The binder covered a surface of the target made of beta strands, neighboring loops and an adjacent helical face, with aromatic and other nonpolar side chains lying among charged ones. The target was a DUF1828 domain-containing protein from Aeromonadaceae, possibly just one domain of it, and the binder was a 112-residue nanobody. All structures and binding effects here were model predictions, so experiments might show something different.

Target sequence: MLNRQCDYVLTGESPVHAHIVVNPTGWLEVEIAERGQCFVAELDKVFFRRGEQGMQLVCECAARQVSLSLESQDAFELYRMIDDARQELECLMCDL

Starting nanobody: EVQLVESGGGLVQAGGSLRLSCVASGINIRYNTMAWYRQPPGNERDWVATISGGRTHYADSVKGRFTVSRDNAKNTLYLQMNSLEPEDTATYYCWDFSSDIWGQGTLVTVSS

Co-folded model of the target and the binder:
Amino acid sequence: MLNRQCDYVLTGESPVHAHIVVNPTGWLEVEIAERGQCFVAELDKVFFRRGEQGMQLVCECAARQVSLSLESQDAFELYRMIDDARQELECLMCDL
Amino acid sequence: EVQLVESGGGLVQAGGSLRLSCVASGINIRYNTMAWYRQPPGNERDWVATISGGRTHYADSVKGRFTVSRDNAKNTLYLQMNSLEPEDTATYYCWDFSSDIWGQGTLVTVSS
């Protein structure tokens, strides 16, 4: 199983760069260099919604939600990467 | 050609329950990411709940009171609303992620 990586310019008042790794063992890893932020989220704890500044990836981390605003095409690409990773893990479980 | 049609809104007393429906056409909703939003009078549209595959997520203001679900045979998304409060008064909208299409909305009014 290989990690999939992508780099996006987050939309908003001050565009910043996010480096995102979709770990097929069930994790999303996010680094936002301009803010000195790094965090991880379970793939089952992330979802998409429509925001004012574009599509939002929402990560439920512990007691907080972290939102990343993305252009629609970036959001669709990331959604497919996450969905593919979830399906791959689910298929491995079914083979047991 | 994706269409979402909400229904089930109306007037209900505080503490009551209501179930909203969103019938989809032009898409198969079984595995889609879909959401409910609401727009209180004079305010911006707020996120309420998302369903993605078998996973559900809720705004803090509705957790424990609202449940999103779907009936794949009817291609219909539901929002079960319990323990309604006057602050839940809003036009409720159904939204589909892949098409970025909204329904027309259905008005829910909760009286004290």

Residues are numbered sequentially along each chain, without an antibody numbering scheme. Each candidate carried one edit and was compared with the working design, the best one up to that point.

## Candidate 1: position 33

The first edit put leucine in place of Thr33, a CDR1 residue that only grazed the target's Phe48 and Tyr79. The prediction was essentially unchanged, so threonine stayed. Leucine packed against both rings and the binder's Ser52 gained a hydrogen bond to Tyr79, but its Thr50 lost contact with the target's Phe47. The gains and the loss may have canceled.

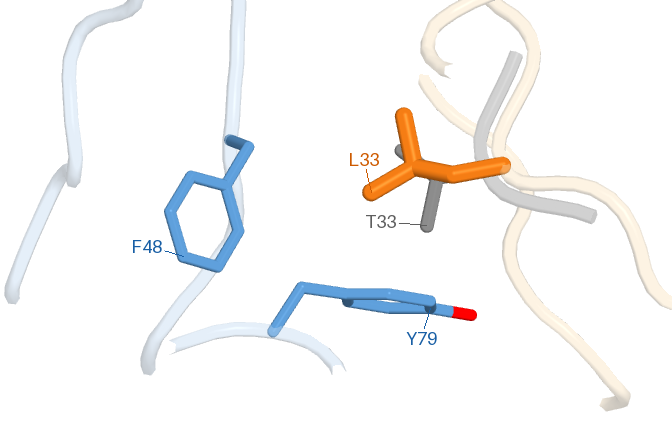
Leucine (orange) in place of Thr33 (gray), with the target's Phe48 and Tyr79 in blue. Each close-up shows one of several predicted models, with close polar atoms joined by dashes; the text follows the consensus of the predictions, so the two can differ.

## Candidate 2: position 97

Next came tyrosine in place of Phe97, whose ring reached from CDR3 into a patch formed by the target's Phe48, Met55, Ala75, Phe76 and Tyr79. The calculation disfavored it. No reliable binding pose emerged, perhaps because the added hydroxyl was hard to accommodate among those largely nonpolar side chains.

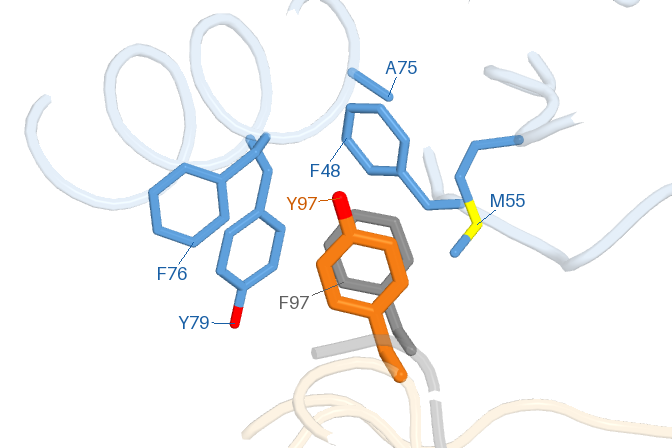
Tyrosine in place of Phe97, with the target's Phe48, Met55, Ala75, Phe76 and Tyr79.

## Candidate 3: position 55

This candidate had glutamine in place of Arg55. In CDR2, the arginine formed a salt bridge with the target's Asp44 but also lay against the like-charged Arg86. It came out about level in the prediction and was not kept. Glutamine still packed on Asp44, and losing an attraction together with a repulsion plausibly left little net change.

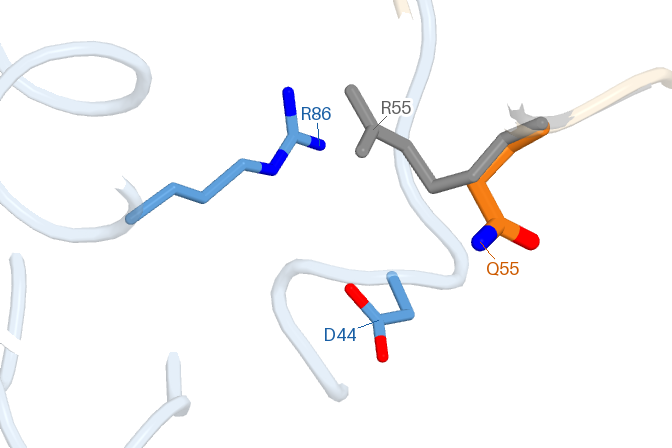
Glutamine in place of Arg55, with the target's Asp44 and Arg86.

## Candidate 4: position 98

In CDR3, arginine went in place of Ser98, which just brushed the target's Phe76. Predicted affinity hardly moved, and serine stayed. Arginine made the same marginal contact, suggesting that its extra length and charge found no partner.

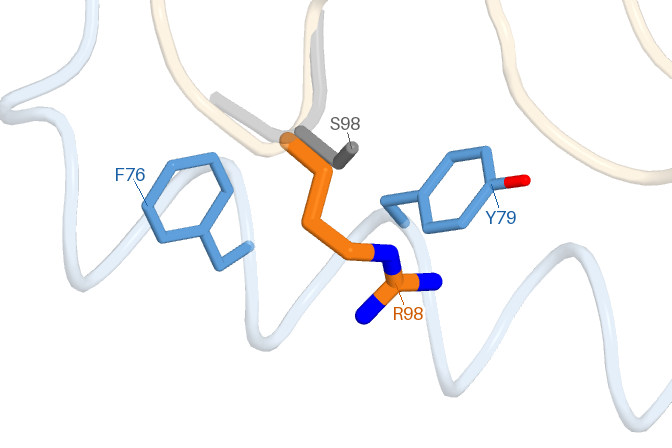
Arginine in place of Ser98, with the target's Phe76 and Tyr79.

## Candidate 5: position 100

The edit here was tyrosine in place of Asp100, a CDR3 residue that formed a salt bridge with the target's Arg50 and rested on Met55. The candidate was expected to be a weaker binder. Its placement on the target was uncertain, and a likely cause was that a neutral ring could not supply the countercharge for Arg50.

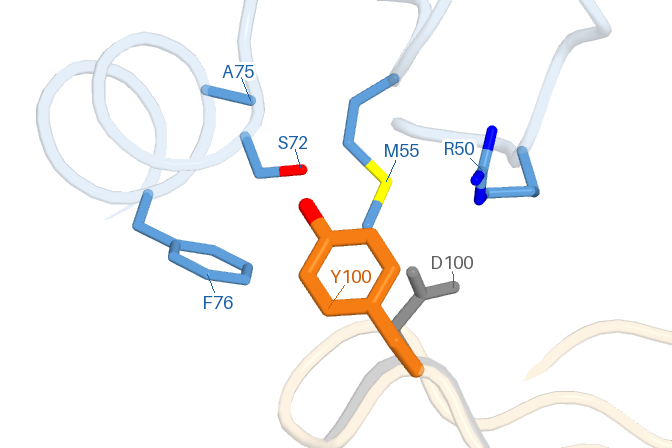
Tyrosine in place of Asp100, overlaid on the earlier pose, near the target's Arg50 and Met55.

## Candidate 6: position 50

Serine was tried in place of Thr50, which packed from CDR2 against the target's Phe47. The edit was expected to hurt, and the model did not settle on a trustworthy complex. Serine keeps the hydroxyl but lacks threonine's methyl group, which may have mattered for packing against the ring or for holding the local shape.

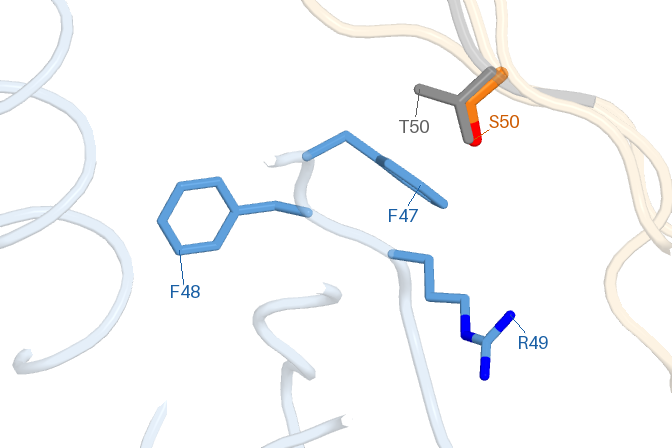
Serine in place of Thr50, with the target's Phe47, Phe48 and Arg49.

## Candidate 7: position 57

Also in CDR2, valine went in place of His57, whose ring lay on the target's Lys45 and Phe47. This came out behind in the prediction, with no dependable pose. A short, branched side chain probably could not cover the same surface as a flat ring.

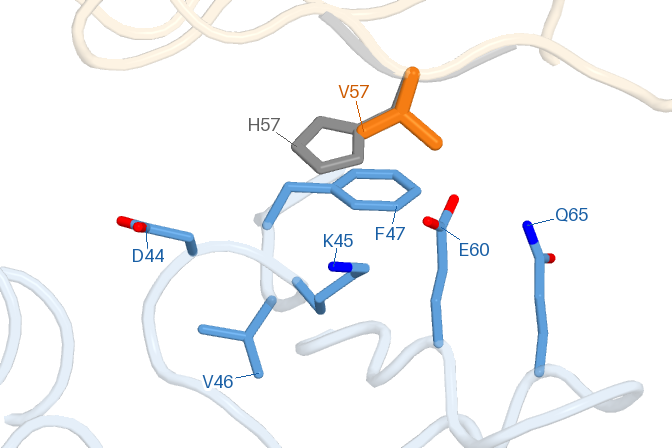
Valine in place of His57, overlaid on the earlier pose, near the target's Lys45 and Phe47.

## Candidate 8: position 100

Glycine in place of Asp100 removed the side chain that paired with the target's Arg50 and touched Met55. It was expected to reduce affinity. The binding mode was left unresolved, consistent with the missing salt bridge, although extra flexibility in CDR3 could have contributed.

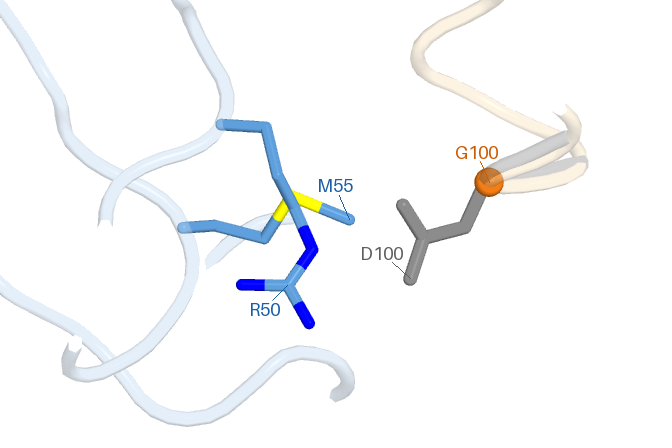
Glycine in place of Asp100, overlaid on the earlier pose, with the target's Arg50 and Met55.

## Candidate 9: position 57

This candidate carried isoleucine in place of His57, the residue lying against the target's Lys45 and Phe47. It was disfavored by the calculation and could not be positioned with confidence. Isoleucine is larger than valine and strongly hydrophobic, so nonpolar bulk alone did not seem to be enough here.

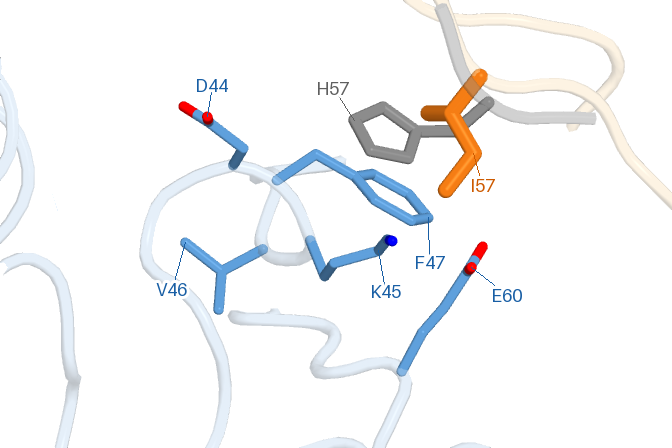
Isoleucine in place of His57, near the target's Lys45, Phe47 and Glu60.

## Candidate 10: position 97

Isoleucine went in place of Phe97, in the patch lined by the target's Phe48, Met55, Ala75, Phe76 and Tyr79. A weaker binder was expected, and no convincing pose was found. The side chain remained nonpolar but presumably lacked the reach and flat face needed to meet the target's aromatic rings.

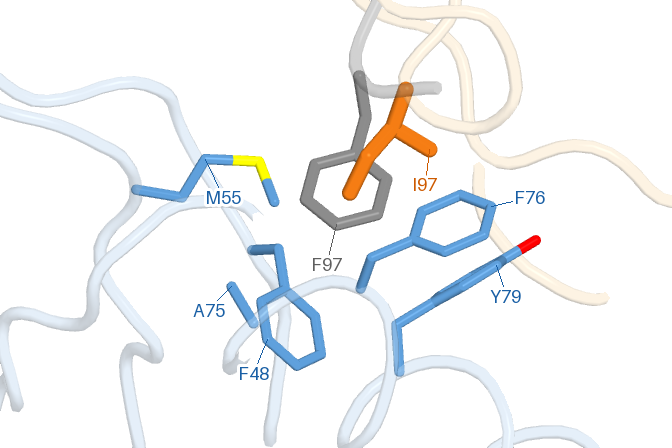
Isoleucine in place of Phe97, with the target's Phe48, Met55, Ala75, Phe76 and Tyr79.

## Candidate 11: position 97

The next edit set proline in place of Phe97, whose ring spanned the target's strand residues Phe48 and Met55 and the helix around Phe76. The prediction put it behind, without a well-defined complex. Proline would fill much less of that space, and its constrained backbone may also have reshaped CDR3.

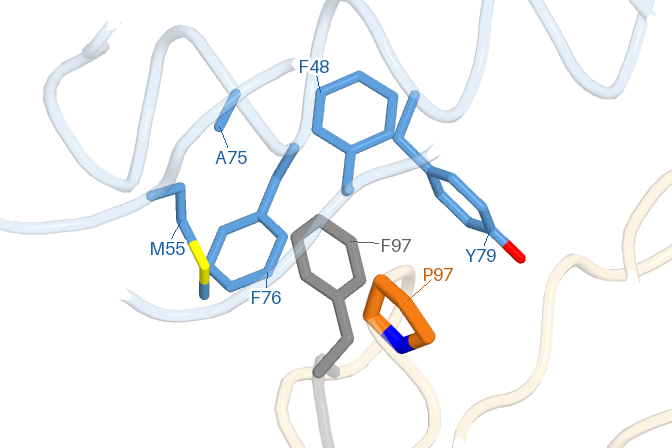
Proline in place of Phe97, with the target's Phe48, Met55, Ala75, Phe76 and Tyr79.

## Candidate 12: position 97

Histidine in place of Phe97 offered a different ring to the same patch around the target's Phe48, Phe76 and Tyr79. It was expected to hurt binding, and the pose was again unreliable. Histidine is smaller and more polar, so together the edits here suggested a need for a ring that is both full-sized and nonpolar.

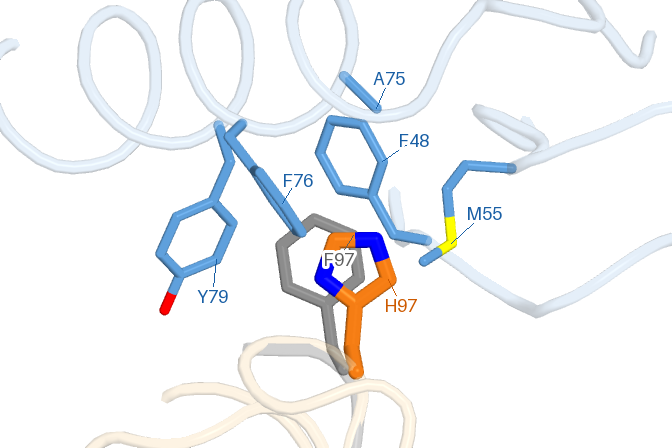
Histidine in place of Phe97, overlaid on the earlier pose, with the target's Phe48, Met55, Ala75, Phe76 and Tyr79.

## Candidate 13: position 100

Here isoleucine stood in place of Asp100, next to the target's Arg50 and Met55. The calculation disfavored the edit and gave no firm placement. Isoleucine might have suited the methionine, but like tyrosine and glycine it lacked a negative charge, which pointed to the salt bridge as aspartate's main contribution.

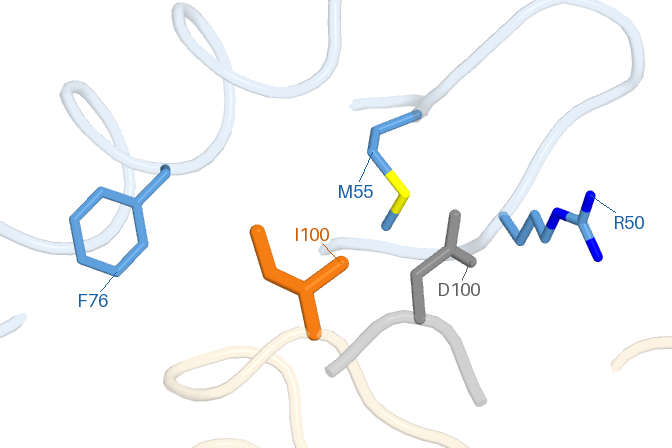
Isoleucine in place of Asp100, with the target's Arg50, Met55 and Phe76.

## Candidate 14: position 57

Phenylalanine was placed in CDR2 in place of His57, against the target's Lys45 and Phe47. The edit was expected to enhance affinity greatly, and this became the working design.

The new ring kept both contacts and also reached the target's Glu60. Nearby, the binder's Arg55 stopped packing on Arg86 and formed hydrogen bonds to the target's backbone at Asp44 and Val46. Phenylalanine probably worked by keeping the flat shape that valine and isoleucine lacked while offering more nonpolar surface than histidine.

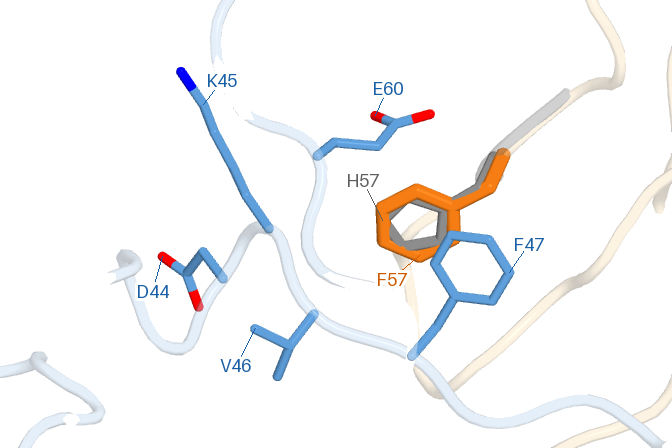
Phenylalanine in place of His57, with the target's Asp44, Lys45, Val46, Phe47 and Glu60.

## Candidate 15: position 52

With Phe57 retained, aspartate went in place of Ser52, a CDR2 residue that had no consistent contact with the target. It was favored by the calculation and joined the working design.

Aspartate formed a hydrogen bond with the target's Tyr79 and a salt bridge with Arg86. The binder's Arg55 traded its backbone hydrogen bonds for a salt bridge with Asp44 and packed on Arg86 again. The new negative charge likely helped by engaging two helix residues, and may have eased the repulsion between the arginines.

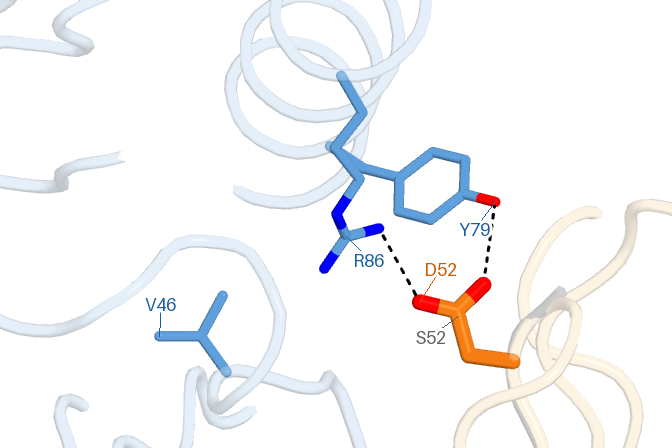
Aspartate in place of Ser52, with the target's Val46, Tyr79 and Arg86.

## Candidate 16: position 55

On the design carrying Asp52 and Phe57, tyrosine was tried in place of Arg55, which paired with the target's Asp44 and lay against Arg86. The candidate was expected to be a much weaker binder.

Tyrosine kept only the packing on Asp44. Glutamine had done the same at no apparent cost, so the contacts alone did not explain the drop. The rigid ring may have fitted poorly, or arginine may have mattered more once Asp52 and Phe57 were present.

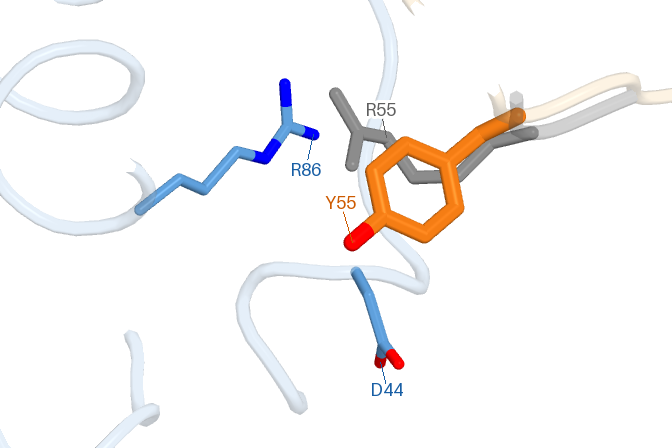
Tyrosine in place of Arg55, with the target's Asp44 and Arg86.

## Candidate 17: position 57

This edit put histidine back in place of Phe57, which packed on the target's Lys45, Phe47 and Glu60, while leaving Asp52 present. It came out behind in the prediction, so phenylalanine stayed. Histidine touched only Lys45 and Phe47, and the binder's Asp52 lost its hydrogen bond to Tyr79. The larger ring thus appeared to help seat the rest of CDR2 as well.

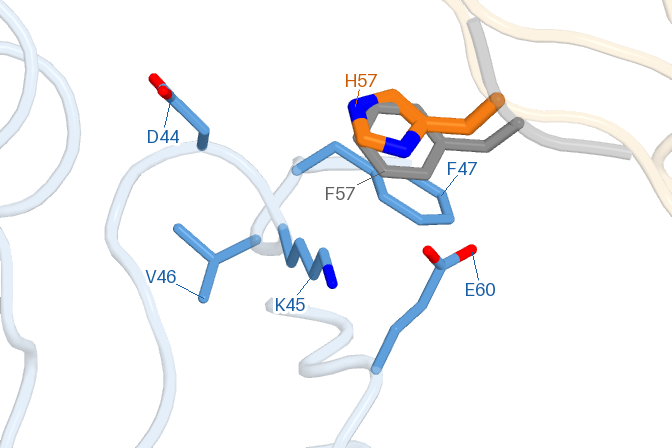
Histidine in place of Phe57, near the target's Lys45, Phe47 and Glu60.

## What the predictions favored

The best design was candidate 15, with phenylalanine in place of His57 and aspartate in place of Ser52. It was expected to be a much stronger binder than the starting nanobody, and its interface was modelled with confidence.

Final nanobody: EVQLVESGGGLVQAGGSLRLSCVASGINIRYNTMAWYRQPPGNERDWVATIDGGRTFYADSVKGRFTVSRDNAKNTLYLQMNSLEPEDTATYYCWDFSSDIWGQGTLVTVSS

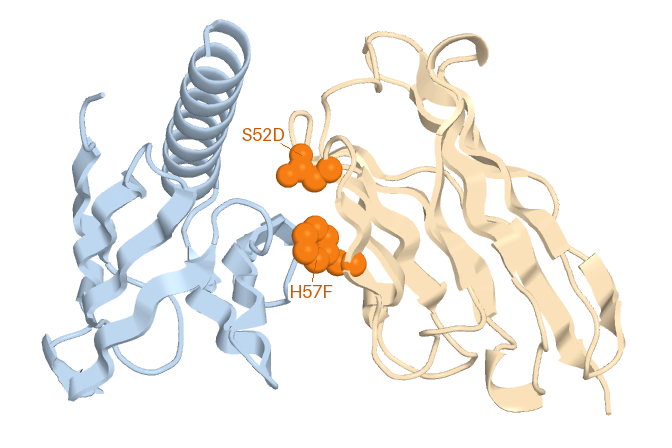
The final complex, with the target in pale blue, the binder in pale orange and the changed side chains as orange spheres.

The predictions favored two nonpolar aromatic anchors on the binder: Phe97 in the patch around the target's Phe48, Met55 and Phe76, and Phe57 against Lys45, Phe47 and Glu60, with Thr50 also supporting Phe47. They also favored acidic partners for two target arginines, Asp100 for Arg50 and Asp52 for Arg86, with Asp52 also hydrogen-bonding to Tyr79.

The binder's Tyr37, Trp47, Trp95 and Trp102 packed along the target's strand from Phe47 to Arg50, though none was tested by an edit. The single edits at binder positions 33 and 98 made little difference. The changes to avoid, by these predictions, were smaller or more polar side chains at 57 and 97, loss of the negative charge at 100, serine at 50 and tyrosine at 55.